# Antibody swaps against the REM-1 domain of zebrafish protein kinase N2

A methionine on a target helix sits where the antibody's heavy chain (HC) and light chain (LC) meet. The target is the REM-1 domain of zebrafish serine/threonine-protein kinase N2. Every structure and binding outcome here is computed, not measured.

Target: DTPKSETRMSTNSNRLAALKKQADIELKVKQGAEDMIQMYSNGSSKDRKLLAAAQQMLQDSKTKIEFIRMQILKASQTSEI

Starting Fv: VH: QVQLQESGPGLVKPSETLSLTCTVSGFSVGVAVLHWVRQAPGKGLEWLGVIFFKGLTNYNTPFTSRLTISVDTSKNQFSLKLSSVTAADTAVYYCARQRHGPLDHWGQGTLVTVSS VL: EIVLTQSPDFQSVTPKEKVTITCRASQSVSSNLHWYQQKPDQSPKLLIKHASTLQSGIPSRFSGSGSGTDFTLTINSLEAEDAATYYCQQNNSVPLTFGQGTKLEIK

The predicted pose of the binder on its target:
């Protein structure tokens, strides 16, 4: 059996890896939303609904990235203790 | 590495629905910007449409009434259905990924012939 | 819809010569213009992105220039394997459009 301190360190390392992977995924969502916004910006009224949806996806992704970065900071501070 | 592969029937009868699947590896369809493009024999490239995250789509104007693009995240696939086909829909069909503007990875293409 | 017009449609060229292909957009696409190479029986391959940025793995004899409406793809010192059809493509707005293609053959 793994000692509790090694288990806690392994759990923090796994959490940090998962958070960094989540951040990478959200960065890709952000980049895709930016591509869609650029292409929709010259569109018709139908494209305006699609533009608004892409803009919401961009804002949501920015918010998620900020949240994940705060969680990474918290997990890094716990590791250093 | 990133790979895209088209699959589906090579022969479709007029008035029926052309149905193709693109299977991808090396990335998730759920967060990618994905396109279908076709090329009639001896002709140029024609953009059909795009799909992005949570089913956000746009279809080229001539196809808006006949084309459906959809994604299946559980199989890491996305698909094309083109209804009411004619001989003019005979083409090589490509799936492709968009990244920061261009279509940076393409499938090998699959020929679909519309014939009686 | 933004129409992309390439020139020439076809060119027969001698190896080691410089080749210039143009693409003109019916309205500004800023730098949202990309170039692809397609060899017979192959899928298109990205060469140049954003008008002038060489894609990783593409030989330095390929270059691109322009912004707005007028774009140029240049092959400096043509190689035999460069015989292909070349397409410009814009993603400034939907629908995405391609030029009609420029076929290069070796003399």
């Amino acid at each position: 059996d793994t000692p509790k301190s090694e288990t806690r360190m392994s759990t923090n390392s796994n959490r940090l890896a998962a958070l960094k992977k989540q951040a990478d995924i959200e960065l890709k969502v952000k980049q895709g939303a930016e591509d869609m916004i650029q292409m929709y910006s010259n569109g018709s009224s139908k494209d305006r609904k699609l533009l608004a949806a892409a803009q919401q996806m961009l804002q949501d992704s920015k918010t998620k990235i900020e949240f994940i970065r705060m969680q990474i900071l918290k997990a890094s501070q716990t590791s250093e203790i | 590495q990133v790979q895209l592969q088209e699959s589906g029937p090579g022969l479709v009868k007029p008035s029926e629905t052309l149905s193709l699947t693109c299977t991808v590896s090396g990335f998730s369809v759920g967060v990618a910007v994905l396109h279908w493009v076709r090329q009639a024999p001896g002709k140029g490239l024609e953009w059909l449409g795009v799909i992005f995250f949570k089913g956000l789509t746009n279809y080229n104007t001539p196809f808006t009434s006949r084309l459906t693009i959809s994604v299946d995240t559980s199989k890491n696939q996305f698909s094309l259905k083109l209804s009411s086909v004619t001989a003019a829909d005979t083409a090589v069909y490509y799936c492709a990924r968009q990244r920061h503007g261009p279509l940076d990875h393409w499938g090998q293409g699959t020929l679909v012939t519309v014939s009686s | 819809e933004i129409v992309l017009t390439q020139s020439p449609d076809f060119q027969s060229v001698t190896p080691k010569e410089k080749v210039t292909i143009t693409c003109r957009a019916s309205q500004s696409v800023s730098s949202n213009l990309h170039w692809y190479q397609q060899k017979p029986d192959q899928s298109p391959k990205l060469l140049i992105k954003h008008a002038s940025t060489l894609q990783s793995g593409i030989p330095s004899r390929f270059s691109g220039s322009g912004s707005g409406t007028d774009f140029t793809l240049t092959i400096n010192s043509l190689e035999a394997e460069d015989a292909a059809t070349y397409y410009c493509q814009q993603n400034n707005s939907v629908p995405l459009t391609f030029g009609q293609g420029t076929k290069l053959e070796i003399k």

Numbering runs sequentially along each chain, and residues without an HC or LC label belong to the target. Initially, both CDR3 loops surround that methionine, M39, while CDR-H2 covers a hydrophobic patch around M36 and M57. Each mutant is compared with the parent sequence, the best design so far.

1. What is the expected effect of HC H100→R with LC S31→N? Prediction: essentially none, so neither is kept. Arginine loses histidine's hydrogen bond to Q31 but still rests against it and keeps the backbone bond to D35. HC R99 now bonds to Q31, perhaps compensating. LC position 31 makes no lasting contact either way.

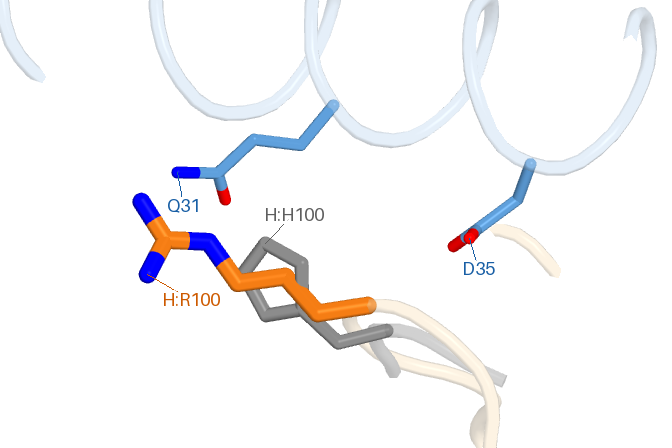
HC H100→R beside Q31 and D35, with the old side chain gray, the new one orange and target residues blue. Only one of the repeated predictions is pictured each time, with dashes for its possible hydrogen bonds; the text goes by what most predictions agree on, which may be fewer bonds.

2. How does HC T57→L with LC L96→Y rank against the parent sequence? Prediction: probably below it, so both are dropped. HC position 57 keeps its backbone bond to Y40, and LC position 96 still touches M39. HC Q98 loses M39, suggesting that the larger tyrosine may disturb the packing there.

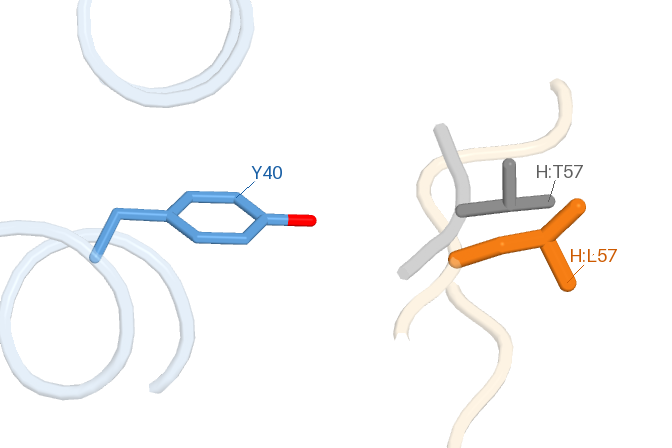
HC T57→L beside Y40.

3. Does HC N58→D with LC N32→Y weaken binding? Prediction: no, it strengthens it, and both carry forward. In CDR-H2, aspartate adds a hydrogen bond to Y40 and contact with L50, despite the nearby negative D47. In CDR-L1, tyrosine lies against Q38 and hydrogen-bonds to it, where asparagine hardly reached. Either swap could supply the gain.

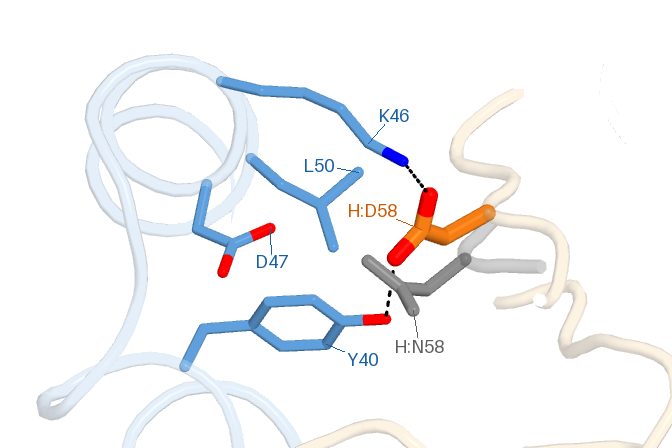
HC N58→D among Y40, K46, D47 and L50.

4. Is the mutant with HC V31→I and HC L56→W better, worse or equivalent? Prediction: a worse binder, so it is discarded. Isoleucine extends beyond V29 to I25 and K28, and tryptophan reaches L50 and A53, but LC Y32 loses its bond to Q38. The added bulk may shift the antibody's seating.

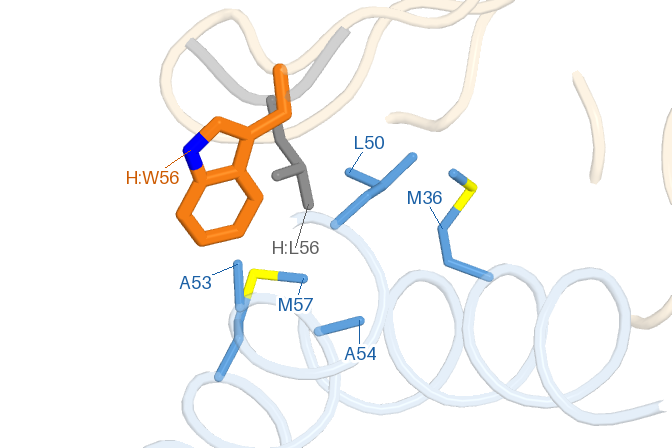
HC L56→W near M36, L50, A53 and M57.

5. Should HC F52→N leave binding intact or change it? Prediction: change it, much for the worse, so phenylalanine stays. Its ring lies against M36 and M57, which asparagine only grazes. A small polar group seems a poor partner for these greasy methionines.

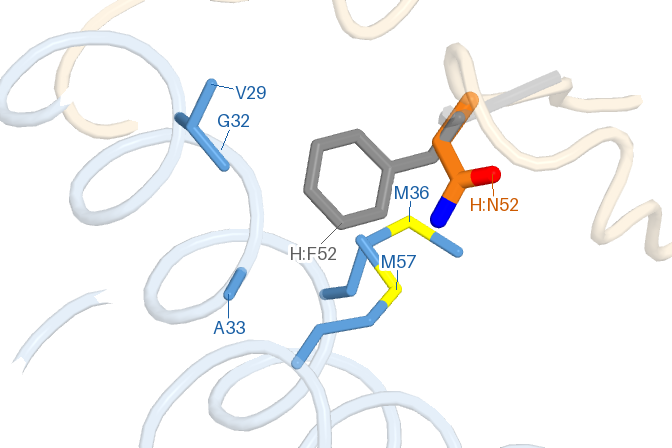
HC F52→N facing V29, G32, A33, M36 and M57.

6. Is HC Q98→M with LC V94→A favorable for binding? Prediction: yes, and both join the parent sequence. Methionine touches D35 and M39 as glutamine did, but its nonpolar chain may suit M39 better. Alanine gives up packing against M39 while keeping the backbone bond to it and the contact with Y40. Their contributions cannot be separated.

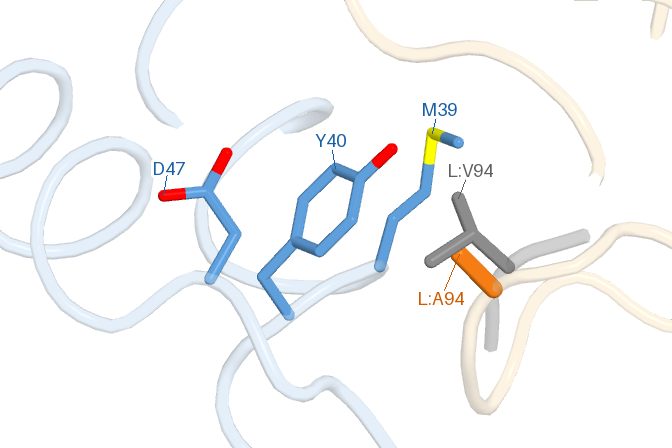
LC V94→A near M39, Y40 and D47.

7. What should HC R99→Q do to binding? Prediction: diminish it, so arginine stays. Glutamine hydrogen-bonds to Q31, whereas arginine only brushes Q31 and D35. Elsewhere, HC V31 loses K28 and HC L56 loses M57, but the local contacts do not explain the decline.

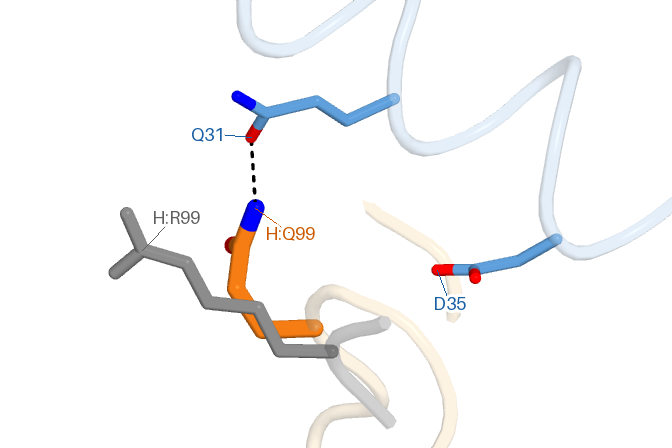
HC R99→Q beside Q31 and D35.

8. Where does HC H35→V with HC D58→P rank? Prediction: below the parent sequence, which stands. Valine loses histidine's contact with M39. Proline touches M36, Y40 and L50 but cannot make aspartate's hydrogen bond to Y40. Either loss could matter.

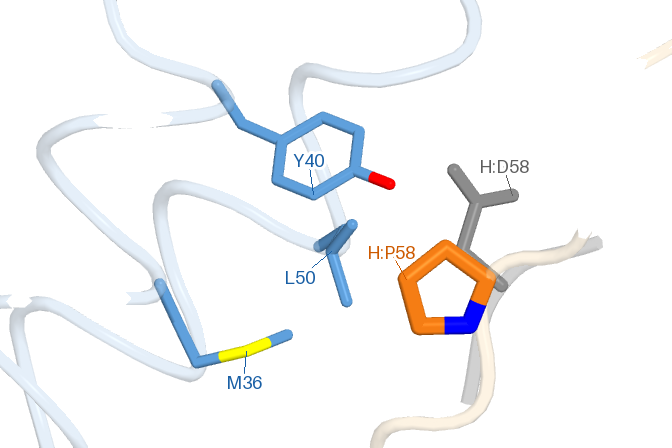
HC D58→P near M36, Y40 and L50.

9. Does HC H100→N make a weaker binder? Prediction: no, binding is about unchanged, and histidine stays. Asparagine preserves both the Q31 contact and the backbone bond to D35. As with arginine, this suggests that the position accepts several polar side chains.

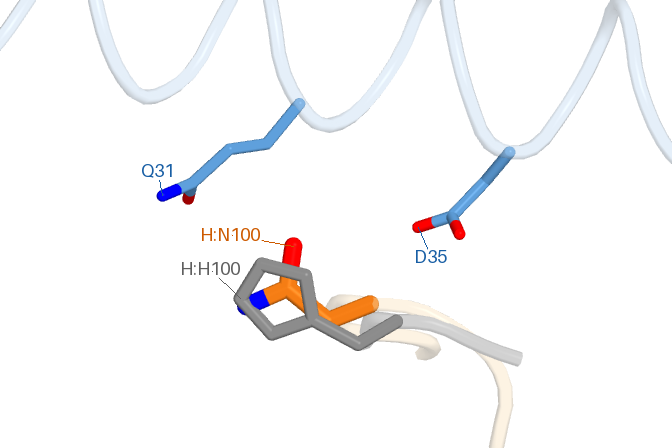
HC H100→N beside Q31 and D35.

10. Is HC V33→S with LC Y32→Q better, worse or equivalent? Prediction: equivalent, and neither is adopted. Valine touches G32 and M36, while serine merely skims G32. Glutamine stays against Q38 without tyrosine's hydrogen bond. New contacts from HC F52 to M39 and Y40 may offset these losses.

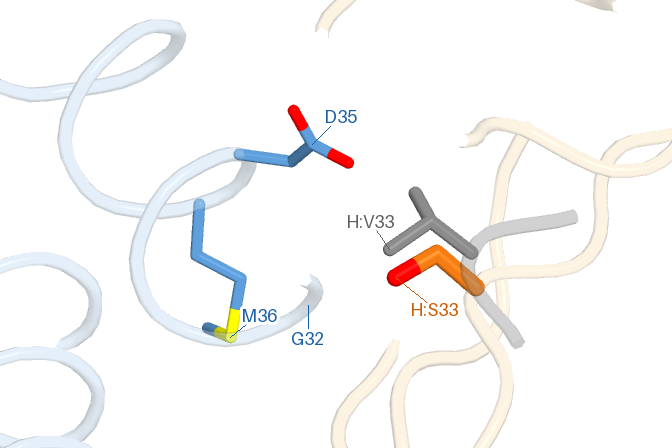
HC V33→S near G32, D35 and M36.

11. Would HC M98→F with HC H100→I preserve binding or alter it? Prediction: alter it, sharply for the worse, so both are rejected. Phenylalanine still meets D35 and M39, while isoleucine keeps the backbone bond to D35 but loses Q31. A rigid ring or a branched nonpolar side chain may fit this part of CDR-H3 poorly.

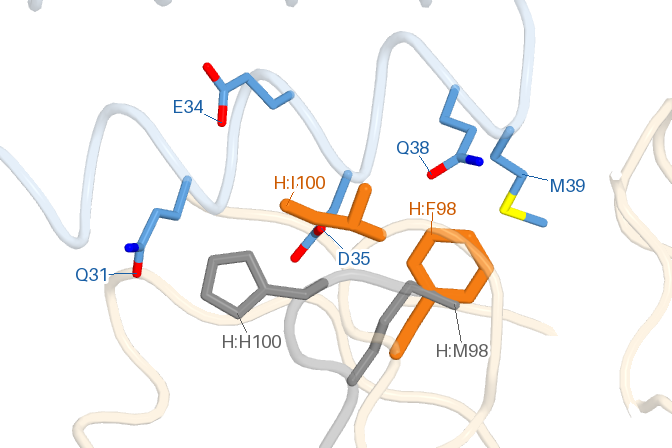
HC M98→F and HC H100→I near Q31, D35, Q38 and M39.

12. Is LC A94→L a favorable swap? Prediction: no, it is unfavorable, and alanine stays. Leucine retains Y40 and adds packing against M39 but loses the backbone bond to it. HC H35 also loses M39. The larger side chain plausibly pushes CDR-L3 out of position.

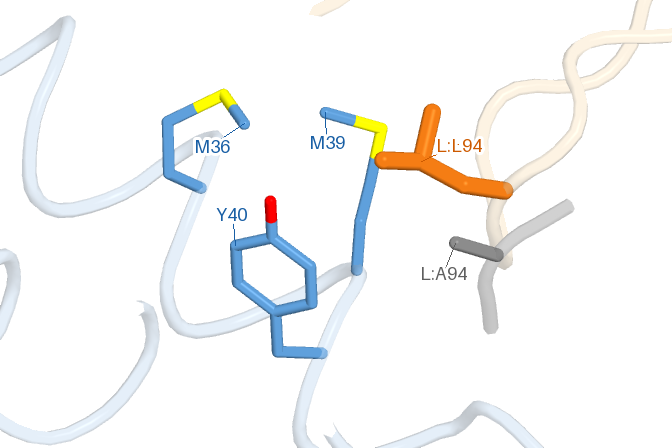
LC A94→L near M36, M39 and Y40.

13. What effect on binding is expected from LC A94→Y? Prediction: a large decrease, so alanine stays again. Tyrosine keeps the backbone bond and touches M39 as well as Y40, yet HC H35 and HC M98 both lose M39. Together with leucine, this points to crowding more than to one missing bond.

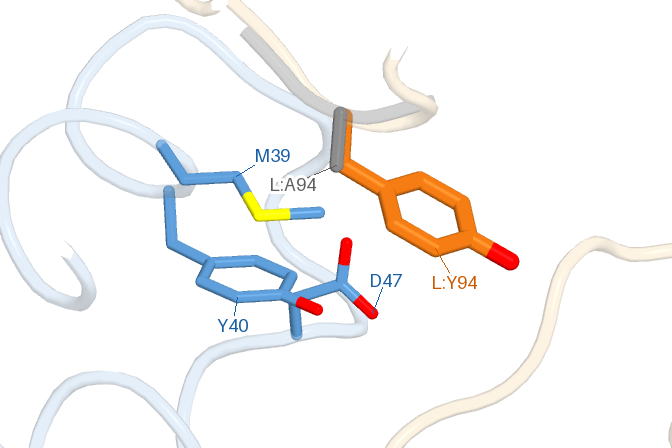
LC A94→Y near M39, Y40 and D47.

14. How does HC F53→A rank against the parent sequence? Prediction: slightly above it, and the swap carries forward. The CDR-H2 ring rests on M57, which alanine scarcely reaches. The contacts do not explain the small gain, but this ring appears dispensable.

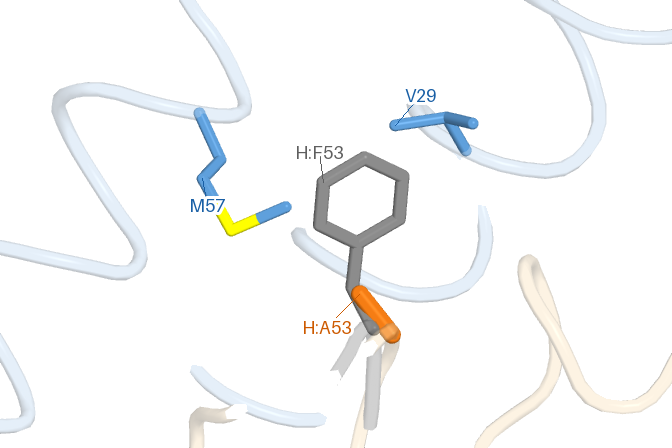
HC F53→A near V29 and M57.

15. Does HC H35→I with HC D58→L weaken binding? Prediction: yes, greatly, and neither is kept. Isoleucine loses M39, while leucine touches Y40 without aspartate's hydrogen bond or its L50 contact. As in mutant 8, nonpolar replacements seem unsuitable for at least one of these positions.

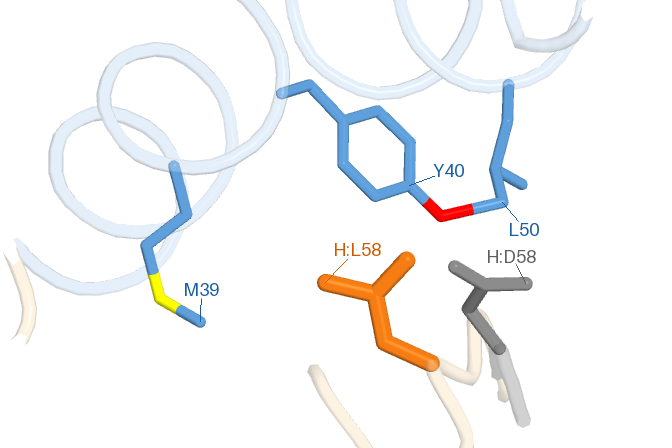
HC D58→L near M39, Y40 and L50.

16. Would HC F52→N with HC H100→R favor binding? Prediction: no, it is unfavorable, and the parent sequence stands. Asparagine touches M36 and M57 but loses the ring's contacts with V29, G32 and A33. Arginine retains the Q31 contact and the backbone bond to D35. Mutants 1 and 5 suggest that the missing ring is responsible.

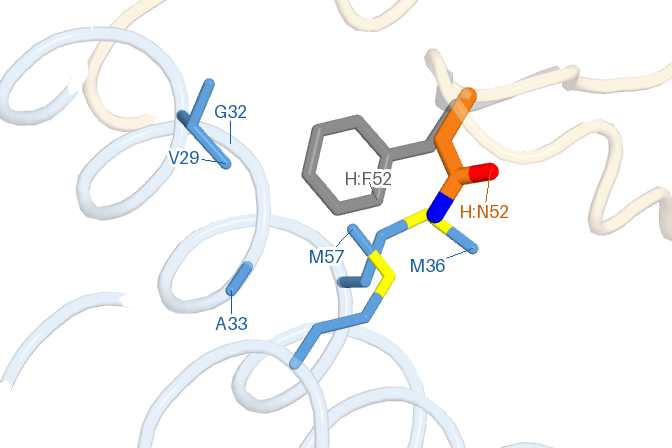
HC F52→N facing V29, G32, A33, M36 and M57.

The best design is mutant 14, predicted to bind far better than the start. It carries HC F53→A, HC N58→D, HC Q98→M, LC N32→Y and LC V94→A, and its interface is modelled with confidence.

Final Fv: VH: QVQLQESGPGLVKPSETLSLTCTVSGFSVGVAVLHWVRQAPGKGLEWLGVIFAKGLTDYNTPFTSRLTISVDTSKNQFSLKLSSVTAADTAVYYCARMRHGPLDHWGQGTLVTVSS VL: EIVLTQSPDFQSVTPKEKVTITCRASQSVSSYLHWYQQKPDQSPKLLIKHASTLQSGIPSRFSGSGSGTDFTLTINSLEAEDAATYYCQQNNSAPLTFGQGTKLEIK

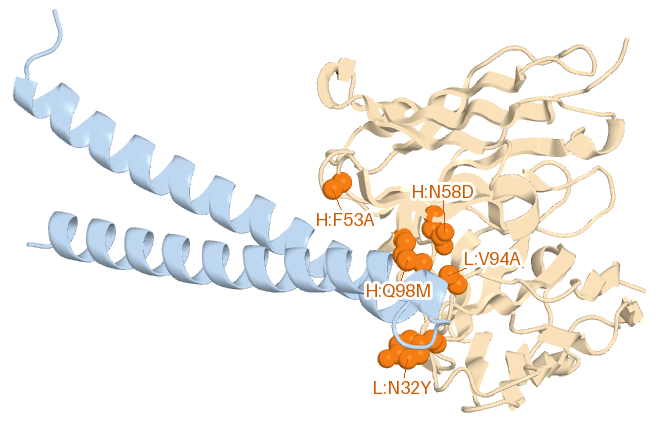
The final complex, with the target pale blue, the binder pale orange and side chains that differ from the start as orange spheres.

Against this target, the predictions favor a large hydrophobic ring at HC 52, covering V29, G32, A33, M36 and M57. Around M39, they favor flexible methionine at HC 98, histidine at HC 35 and small alanine at LC 94. They also favor hydrogen-bond partners for Y40 and Q38, namely aspartate at HC 58 and tyrosine at LC 32, though the tyrosine seems replaceable. Of these positions, only HC 52 and LC 94 are tested alone.

HC 100 tolerates several polar residues while its backbone holds D35, HC 99 prefers arginine to glutamine, and HC 53 needs no ring. The predictions argue against a small polar residue at HC 52, bulk at LC 94, nonpolar swaps at HC 35 and HC 58 together, and enlarging side chains simply to add contacts.